A phenylalanine with free backbone groups, on a strand of the target, marks the site studied here. The target is an acetyltransferase (GNAT) domain-containing protein from Thermoactinomycetaceae, and the binder is a nanobody, numbered sequentially rather than by an antibody scheme. All structures are predicted, and every binding outcome is computed from their interfaces, not measured.

Target sequence: MTSIHLSLDLTQTTLSTPPSMDPNYYFFALSSEEDSEKNRKMLYELVREGVLDDPGHKSGDFETYHDFINNIYYKHYWKHRETTFLASHHGKWIGLTTLTVNGNKAHNGLTVVTKEHRGFGIATALKQKMILVCLEKGIQSISTHVASTNDPMLSINRKLGFIKTP

Starting nanobody: QVQLVESGGGLVQAGGSLRLSCAASGFTVSKAFMWWYRQAPGKEREWVAAIFSKGDRTWYADSVKGRFTISRDNAKNTVYLQMNSLKPEDTAVYYCNVFDLSNISNLNTYWGQGTQVTVSA

Predicted starting complex, target first:
């Protein structure tokens, strides 16, 4: 399996229009939420679903909740909670995209939408909010990588103006 | 409750000017990232101009650079789009949009109902 590397140049890019969607979808940063057991479990289940559904994921297995919290949650999600963007529908967390910032560049990591919420523009909307935050912060480019077999995510990134890099 | 009301559209001859207004309530325009989109019949919406929350930066699509100017009046809580040297290809519905970064618990974007601009040859 091969990863495709992409970059979005924010100094020259034209913003795409936001998709129209169900008004019961809400978007927020993880930093606006409590570090509570309830929220940790919701994040765990969301990340677990996304990883196991990724066509590039081979093992059919994912970290236990305890190992996720101890090895991943605090090191990555909570650490970068100000740029961890979430979507909810009727109080359930159903979408996620992550961003790490280093100087005037940023990296878009994991993007997940739960299976029953795919096809409604949620991943696109999450990435558009990430892009708006980057523009406001003066970030000049966003890098990401996508499995070569993940055609839906490649299509979303191309529509948002991400271009393949060597 | 965020509300955006666009006005100032109309029919104008090519080469003319219009000023669009976007009156805002439920947030403060000086603290928000705001932009104008337009949508011509049968086409996707395209980004036209943006003004950043600090007001020290603006952005324009290449198709309107030098002709359009985005600005805001904090006392009236209103954002403007001054459109000069209008061309028939500027014919579209123009939408004002806001992204309020001061409220990280609700990152939803808001837009108004739009105002029609028609530029005749």

That phenylalanine is target F27, whose backbone pairs with the nanobody's CDR3. The site also includes a helix bearing target K129, L132, V133 and E136, and a loop around target L15. Each mutant is compared with the parent, the best design up to that point.

## Mutant 1

F33Y/W35Y/N108S is predicted to impair binding severely, and no reliable complex emerges. In the parent, F33 and W35 of CDR1 rest on target L132, while N108 of CDR3 hydrogen-bonds to the backbone of target Y25 and F27. Hydroxyls may suit the leucine poorly, and serine may be too short for those bonds. The parent is kept.

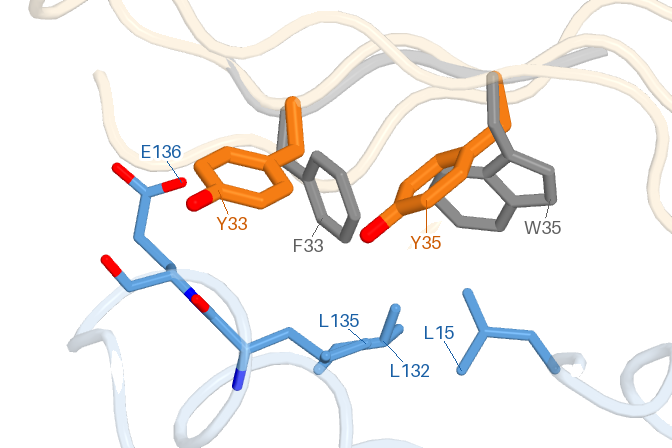
F33Y/W35Y laid onto the parent's pose near target L132 and L135, with old side chains gray, new ones orange and target residues blue. The close-ups each come from a single predicted structure, whose polar contacts are dashed; the text goes by what most predictions agree on, which may be fewer bonds.

## Mutant 2

With W59L/S105A, predicted affinity is higher. Leucine at CDR2 position 59 gives up the tryptophan's contact with target T14, and A105, like the serine, only grazes target F27, F28 and S32. N108 gains packing on target Y26, but the contacts otherwise offer little explanation. This mutant becomes the parent.

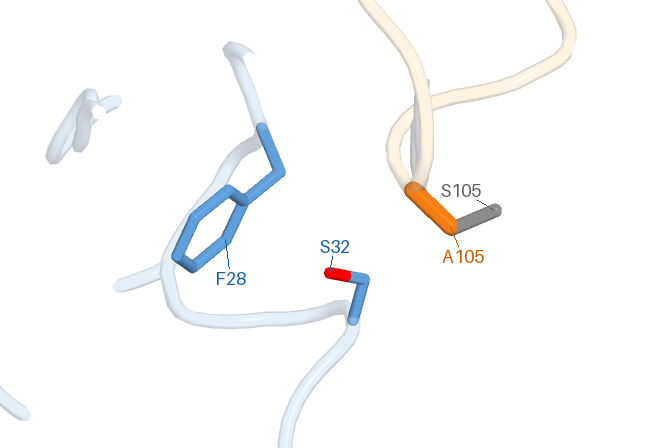
S105A beside target F28 and S32.

## Mutant 3

F99Y/N106D/T109V, all in CDR3, lowers predicted affinity. Y99 keeps the phenylalanine's contacts with target K129 and L132 but loses V133, as does the binder's L101. Positions 106 and 109 remain marginal. The added hydroxyl may disturb a nonpolar patch of the helix, and the mutations are dropped.

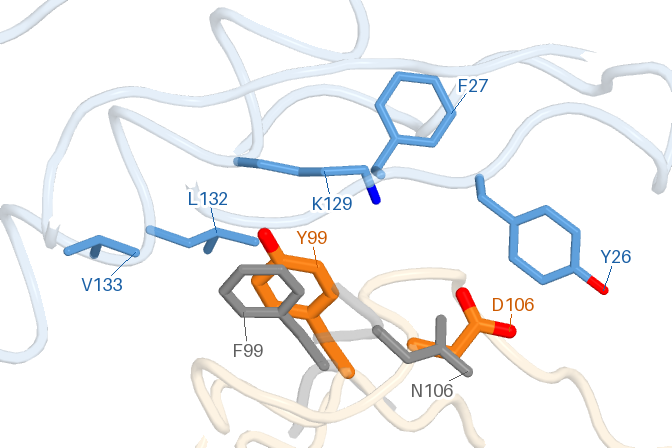
F99Y/N106D with target Y26, F27, K129, L132 and V133.

## Mutant 4

S53T/L107I is predicted to impair binding. T53 in CDR2 keeps a side-chain hydrogen bond to target E136 but loses the backbone one. I107 retains the leucine's contacts with target F27, F28, F85 and K129 and adds A29, yet the binder's I104 loses its backbone bond to A29. Branching near the backbone may shift CDR3 along the strand. The parent stands.

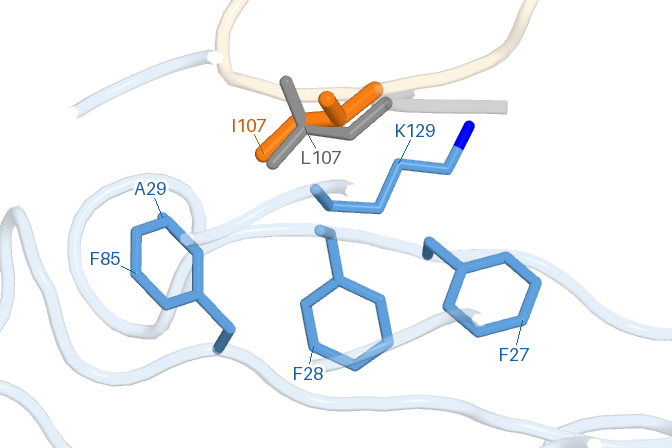
L107I among target F27, F28, A29, F85 and K129.

## Mutant 5

K54R/L59D/F99L is predicted to improve binding. R54 packs on target E136 and G138, where lysine hardly reached. D59 restores contact with target T14, packs on L15 and hydrogen-bonds to its backbone. L99 keeps only target L132 of the phenylalanine's partners. Better attachment of CDR2 plausibly outweighs that loss, and all three mutations carry forward.

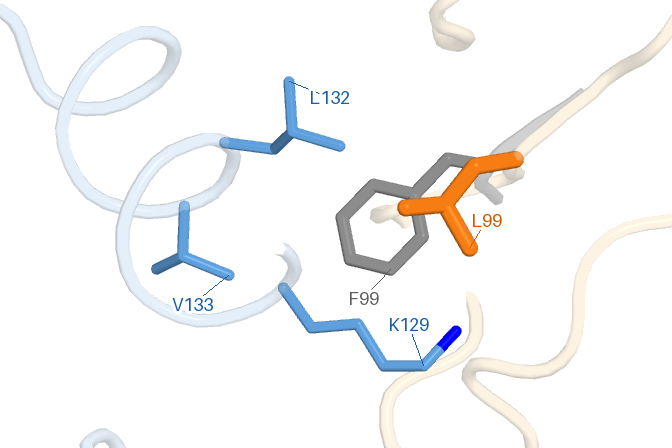
F99L facing target K129, L132 and V133.

## Mutant 6

Predicted affinity is far lower for L101F/L107M, which yields no dependable pose. In the parent, L101 lies against target V133 and E136, and L107 against F27, F28 and F85. A bulkier ring or a more flexible chain could upset this fit, but the effects cannot be separated. Neither is retained.

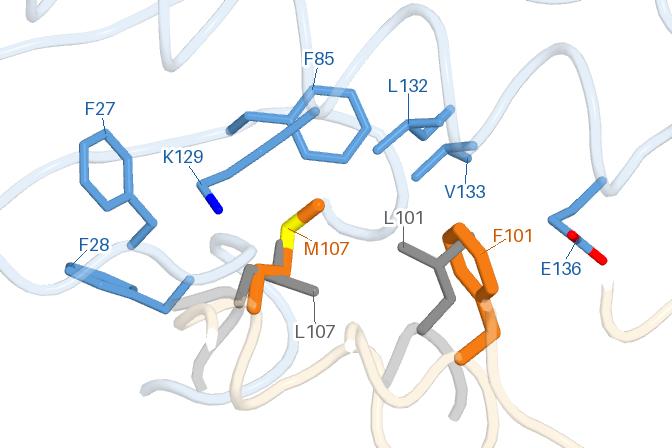
L101F/L107M with target F27, F28, F85, V133 and E136.

## Mutant 7

F52A/N106R raises predicted affinity. Alanine in CDR2 surrenders the phenylalanine's packing on target L15 and L135, whereas R106 packs on target Y26, which asparagine only brushed. Arginine's flat, charged end suits an aromatic ring and may account for the gain, although a smaller residue at 52 could also ease crowding. This is the new parent.

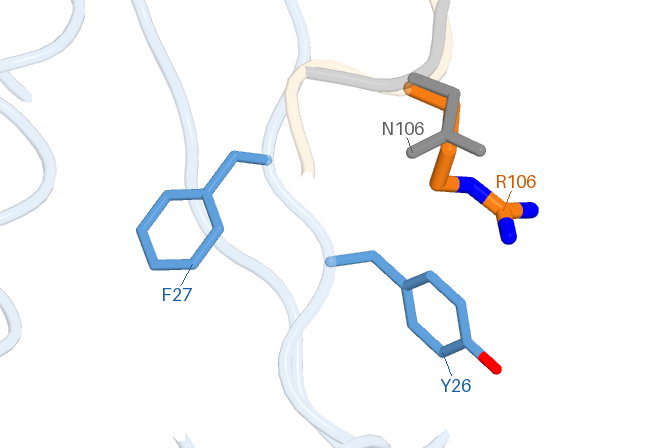
N106R next to target Y26 and F27.

## Mutant 8

F33R/R57L/L107I is predicted to impair binding greatly, leaving no credible complex. The parent's F33 covers target L132 and L135, an unwelcoming surface for a charge. R57 in CDR2 hydrogen-bonds to the backbone of target L10 and T13, which a leucine side chain cannot do. Either change could compound the branching at 107. The parent is unchanged.

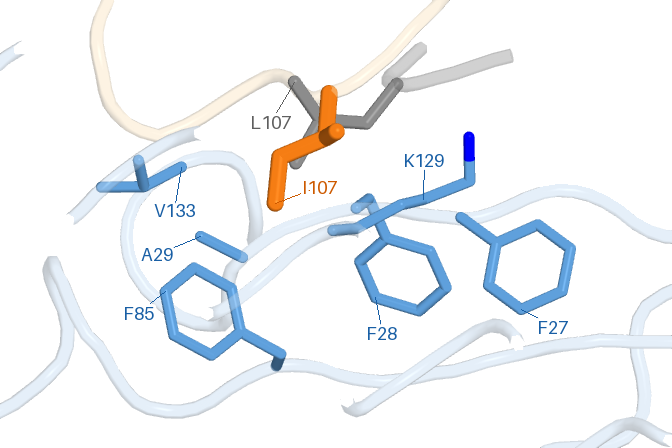
L107I with target F27, F28, F85 and V133.

## Mutant 9

For S53T/T58G/A105V/N108D, predicted affinity is much lower. T53 still bonds to target E136, and position 58 stays out of contact. D108 loses the backbone bond to target Y25, perhaps because aspartate lacks asparagine's hydrogen-bond donor. V105 packs on target S32, while the binder's I104 lets go of A29, S31 and S32. The set is discarded.

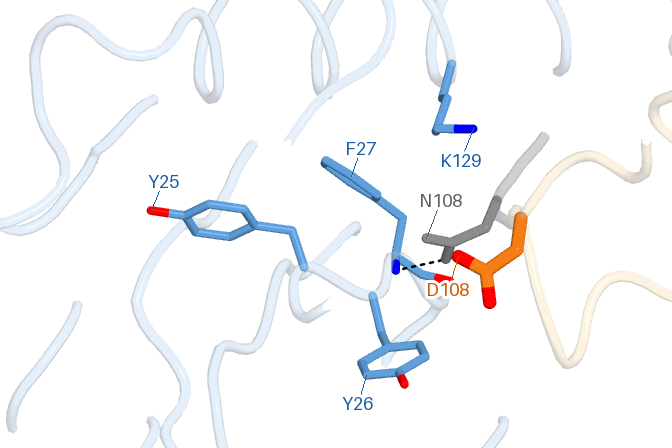
N108D beside target Y25, Y26 and F27.

## Mutant 10

A52V/L101F is predicted to impair binding. V52 packs on target L15 more fully than alanine, and F101 adds target L132 to the leucine's contacts with V133 and E136. These additions do not explain the decline, so the extra bulk may carry a cost that contacts do not reveal. The parent remains.

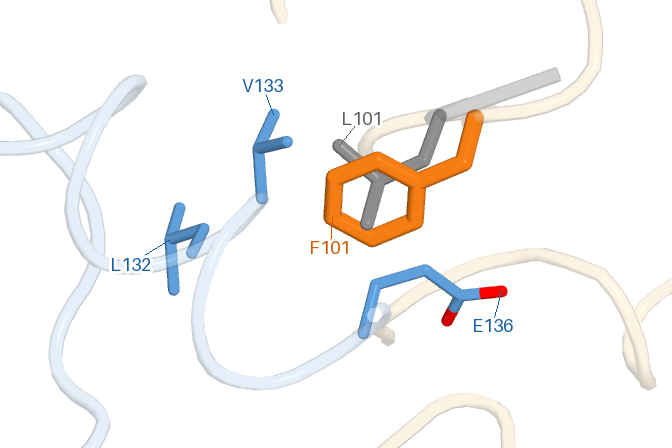
L101F against target L132, V133 and E136.

## Mutant 11

A large drop in predicted affinity follows R106W/L107R. The positions roughly trade partners: W106 packs on target F27, F28 and K129, while R107 moves to Y26 and loses the leucine's backbone bonds. Bonds from I104 to target A29 and from N108 to target Y25 also disappear. The aromatic patch probably rejects the charge, pulling CDR3 out of register. Both mutations are dropped.

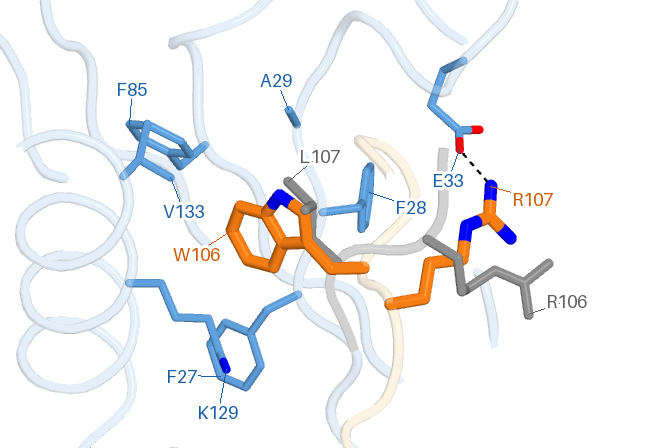
R106W/L107R near target F27, F28 and F85, with the parent laid onto the new pose.

## Mutant 12

I104S/N108F is predicted to impair binding sharply. S104 loses the isoleucine's backbone bond to target A29 and its packing on S31 and S32. F108 cannot reproduce the asparagine's bonds to target Y25 and F27, and R106 leaves target Y26. CDR3 appears loosened on both sides of L107, and the parent is kept.

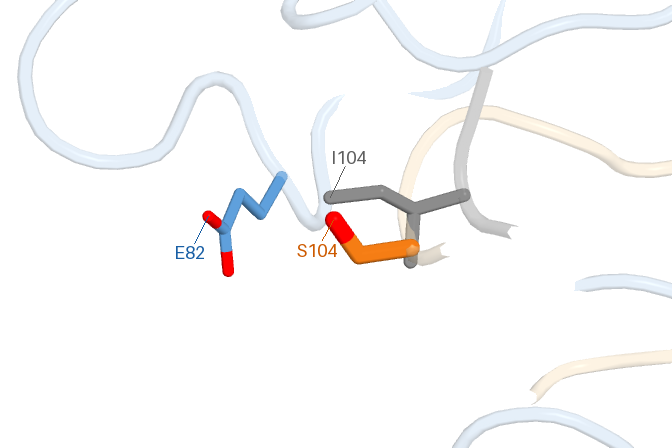
I104S near target E82, with the parent laid onto the new pose.

## Mutant 13

L101Y/L107F gives far lower predicted affinity and no trustworthy pose. Rings replace the leucines that meet target V133 and E136 on one side and F27, F28 and F85 on the other. Steric crowding is a plausible cause, consistent with the earlier mutants carrying F101. Neither mutation carries forward.

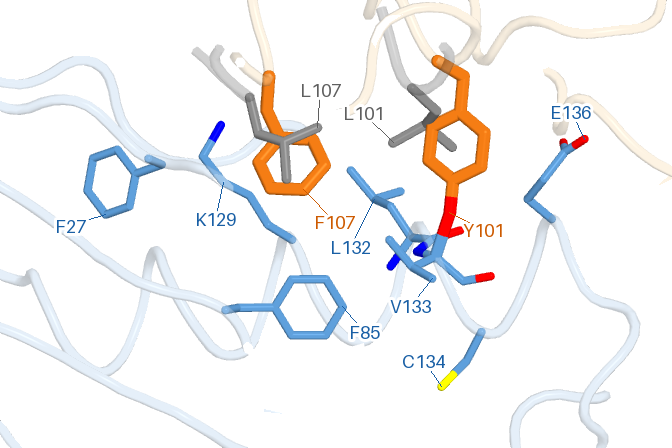
L101Y/L107F among target F27, F85, V133 and E136.

## Mutant 14

With A52N/D59W/A105D/R106N, predicted affinity falls steeply. N52 makes no lasting contact, and W59 exchanges the aspartate's backbone bond to target L15 for one to T13. The binder's W35, A50 and R57 all lose interactions with L15, suggesting that the tryptophan displaces this loop. D105 gains contacts with target Y26 and S32, and N106 still packs on Y26, but the parent stays ahead.

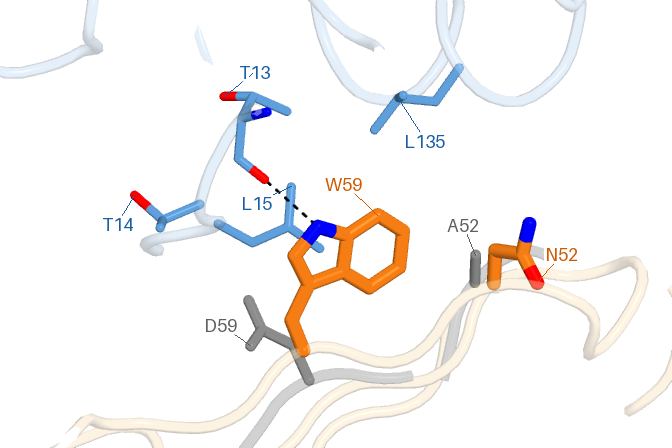
A52N/D59W with target T13, T14, L15 and L135.

## Mutant 15

L107D/N108G is predicted to impair binding severely. D107 forms a salt bridge with target K129 but abandons the packing on F27, F28 and F85 and the backbone bond to F27. G108 loses its hold on the strand, and I104 its bond to target A29. The charge pair seems a poor substitute for nonpolar packing and strand pairing. The parent stands.

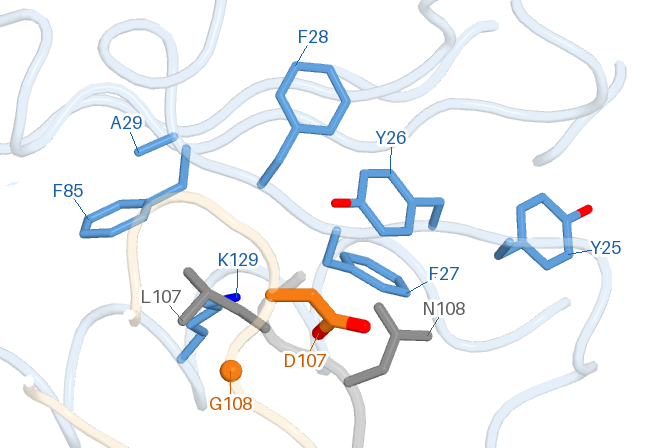
L107D/N108G with target Y25, F27, F28, F85 and K129.

## Mutant 16

Predicted affinity is much lower for S53R/R54E/R57H/A105L, with no reliable pose. The parent's S53 and R54 both hydrogen-bond to target E136, which E54 would probably repel. Histidine may be too short to repeat the bonds from R57 to target L10 and T13, and L105 adds bulk where alanine scarcely touched. All four are discarded.

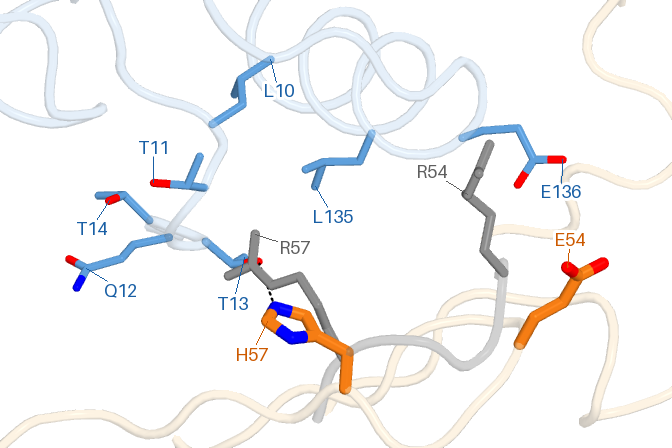
R54E/R57H near target L10, T13 and E136.

## Mutant 17

L99S/A105G is predicted to impair binding greatly. S99, like the leucine, only skims target K129 and L132. G105 takes over the backbone bond to target A29 from I104, and S53 loses its bond to target E136. Glycine's flexibility may let CDR3 slip, though a polar residue at 99 could contribute. The parent is retained.

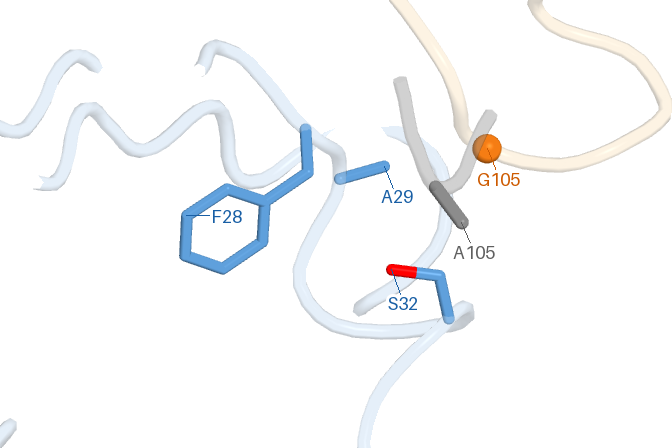
A105G beside target F28, A29 and S32.

## Mutant 18

F33V/M34T/I104Y/T109P is predicted to improve binding. Y104 keeps the backbone bond to target A29 and trades packing on S31 and S32 for A29, E82, V133 and K137, with a new hydrogen bond to E136. V33 largely gives up target L132 and L135, T34 stays out of contact, and P109 just reaches target K129. Tyrosine spanning strand and helix is the likeliest source of the gain, although it is not tested alone. All four mutations are kept.

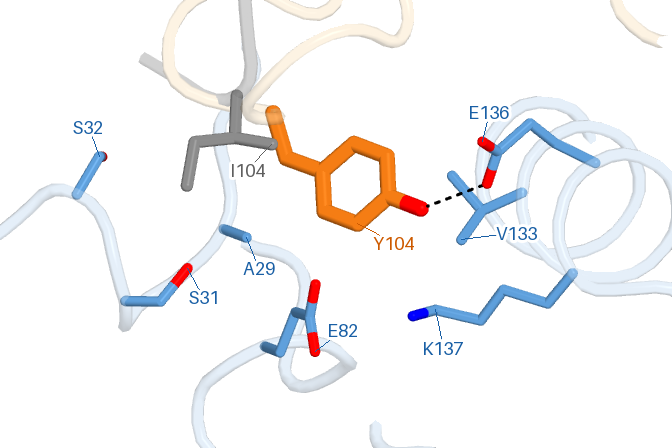
I104Y among target A29, E82, V133, E136 and K137.

## Final design

Mutant 18 is the best design overall, with a confidently modelled interface and far higher predicted affinity than the start. It carries F33V/M34T/F52A/K54R/W59D/F99L/I104Y/S105A/N106R/T109P.

Final sequence: QVQLVESGGGLVQAGGSLRLSCAASGFTVSKAVTWWYRQAPGKEREWVAAIASRGDRTDYADSVKGRFTISRDNAKNTVYLQMNSLKPEDTAVYYCNVLDLSNYARLNPYWGQGTQVTVSA

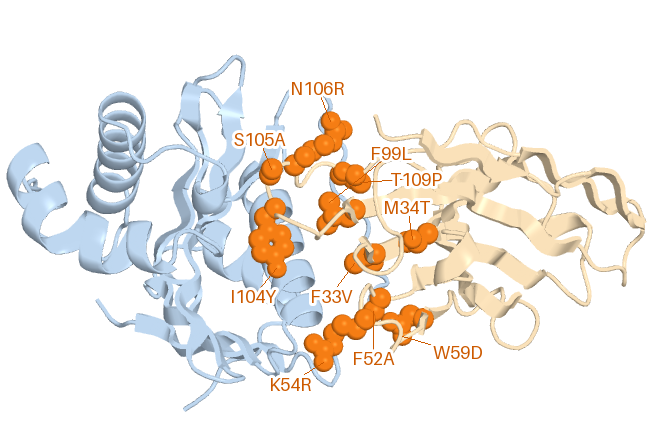
The final complex, with the target pale blue, the binder pale orange and side chains that differ from the start as orange spheres.

## What the target favors

The predictions favor a CDR3 held in register along target Y25 to A29, though no mutation is tested singly. Leucine at binder position 107 fits target F27, F28 and F85, and asparagine at 108 bonds to the strand's backbone. Every mutant altering either has lower predicted affinity, as does every one that loses the bond between binder position 104 and target A29. Tyrosine at 104, alanine at 105 and arginine at 106, against target Y26, complete the preferred loop.

On the target helix, the models favor the binder's W35 and L99 against L132, and its S53, R54 and L101 around E136. The target loop from L10 to L15 is best met by backbone hydrogen bonds from the binder's W35, R57 and D59, with a small residue at 52.

The predictions argue against charge or changes of shape at binder position 107, rings at 101, polar groups at 33 and 99, glycine or bulk at 105, and an acid at 54 facing target E136.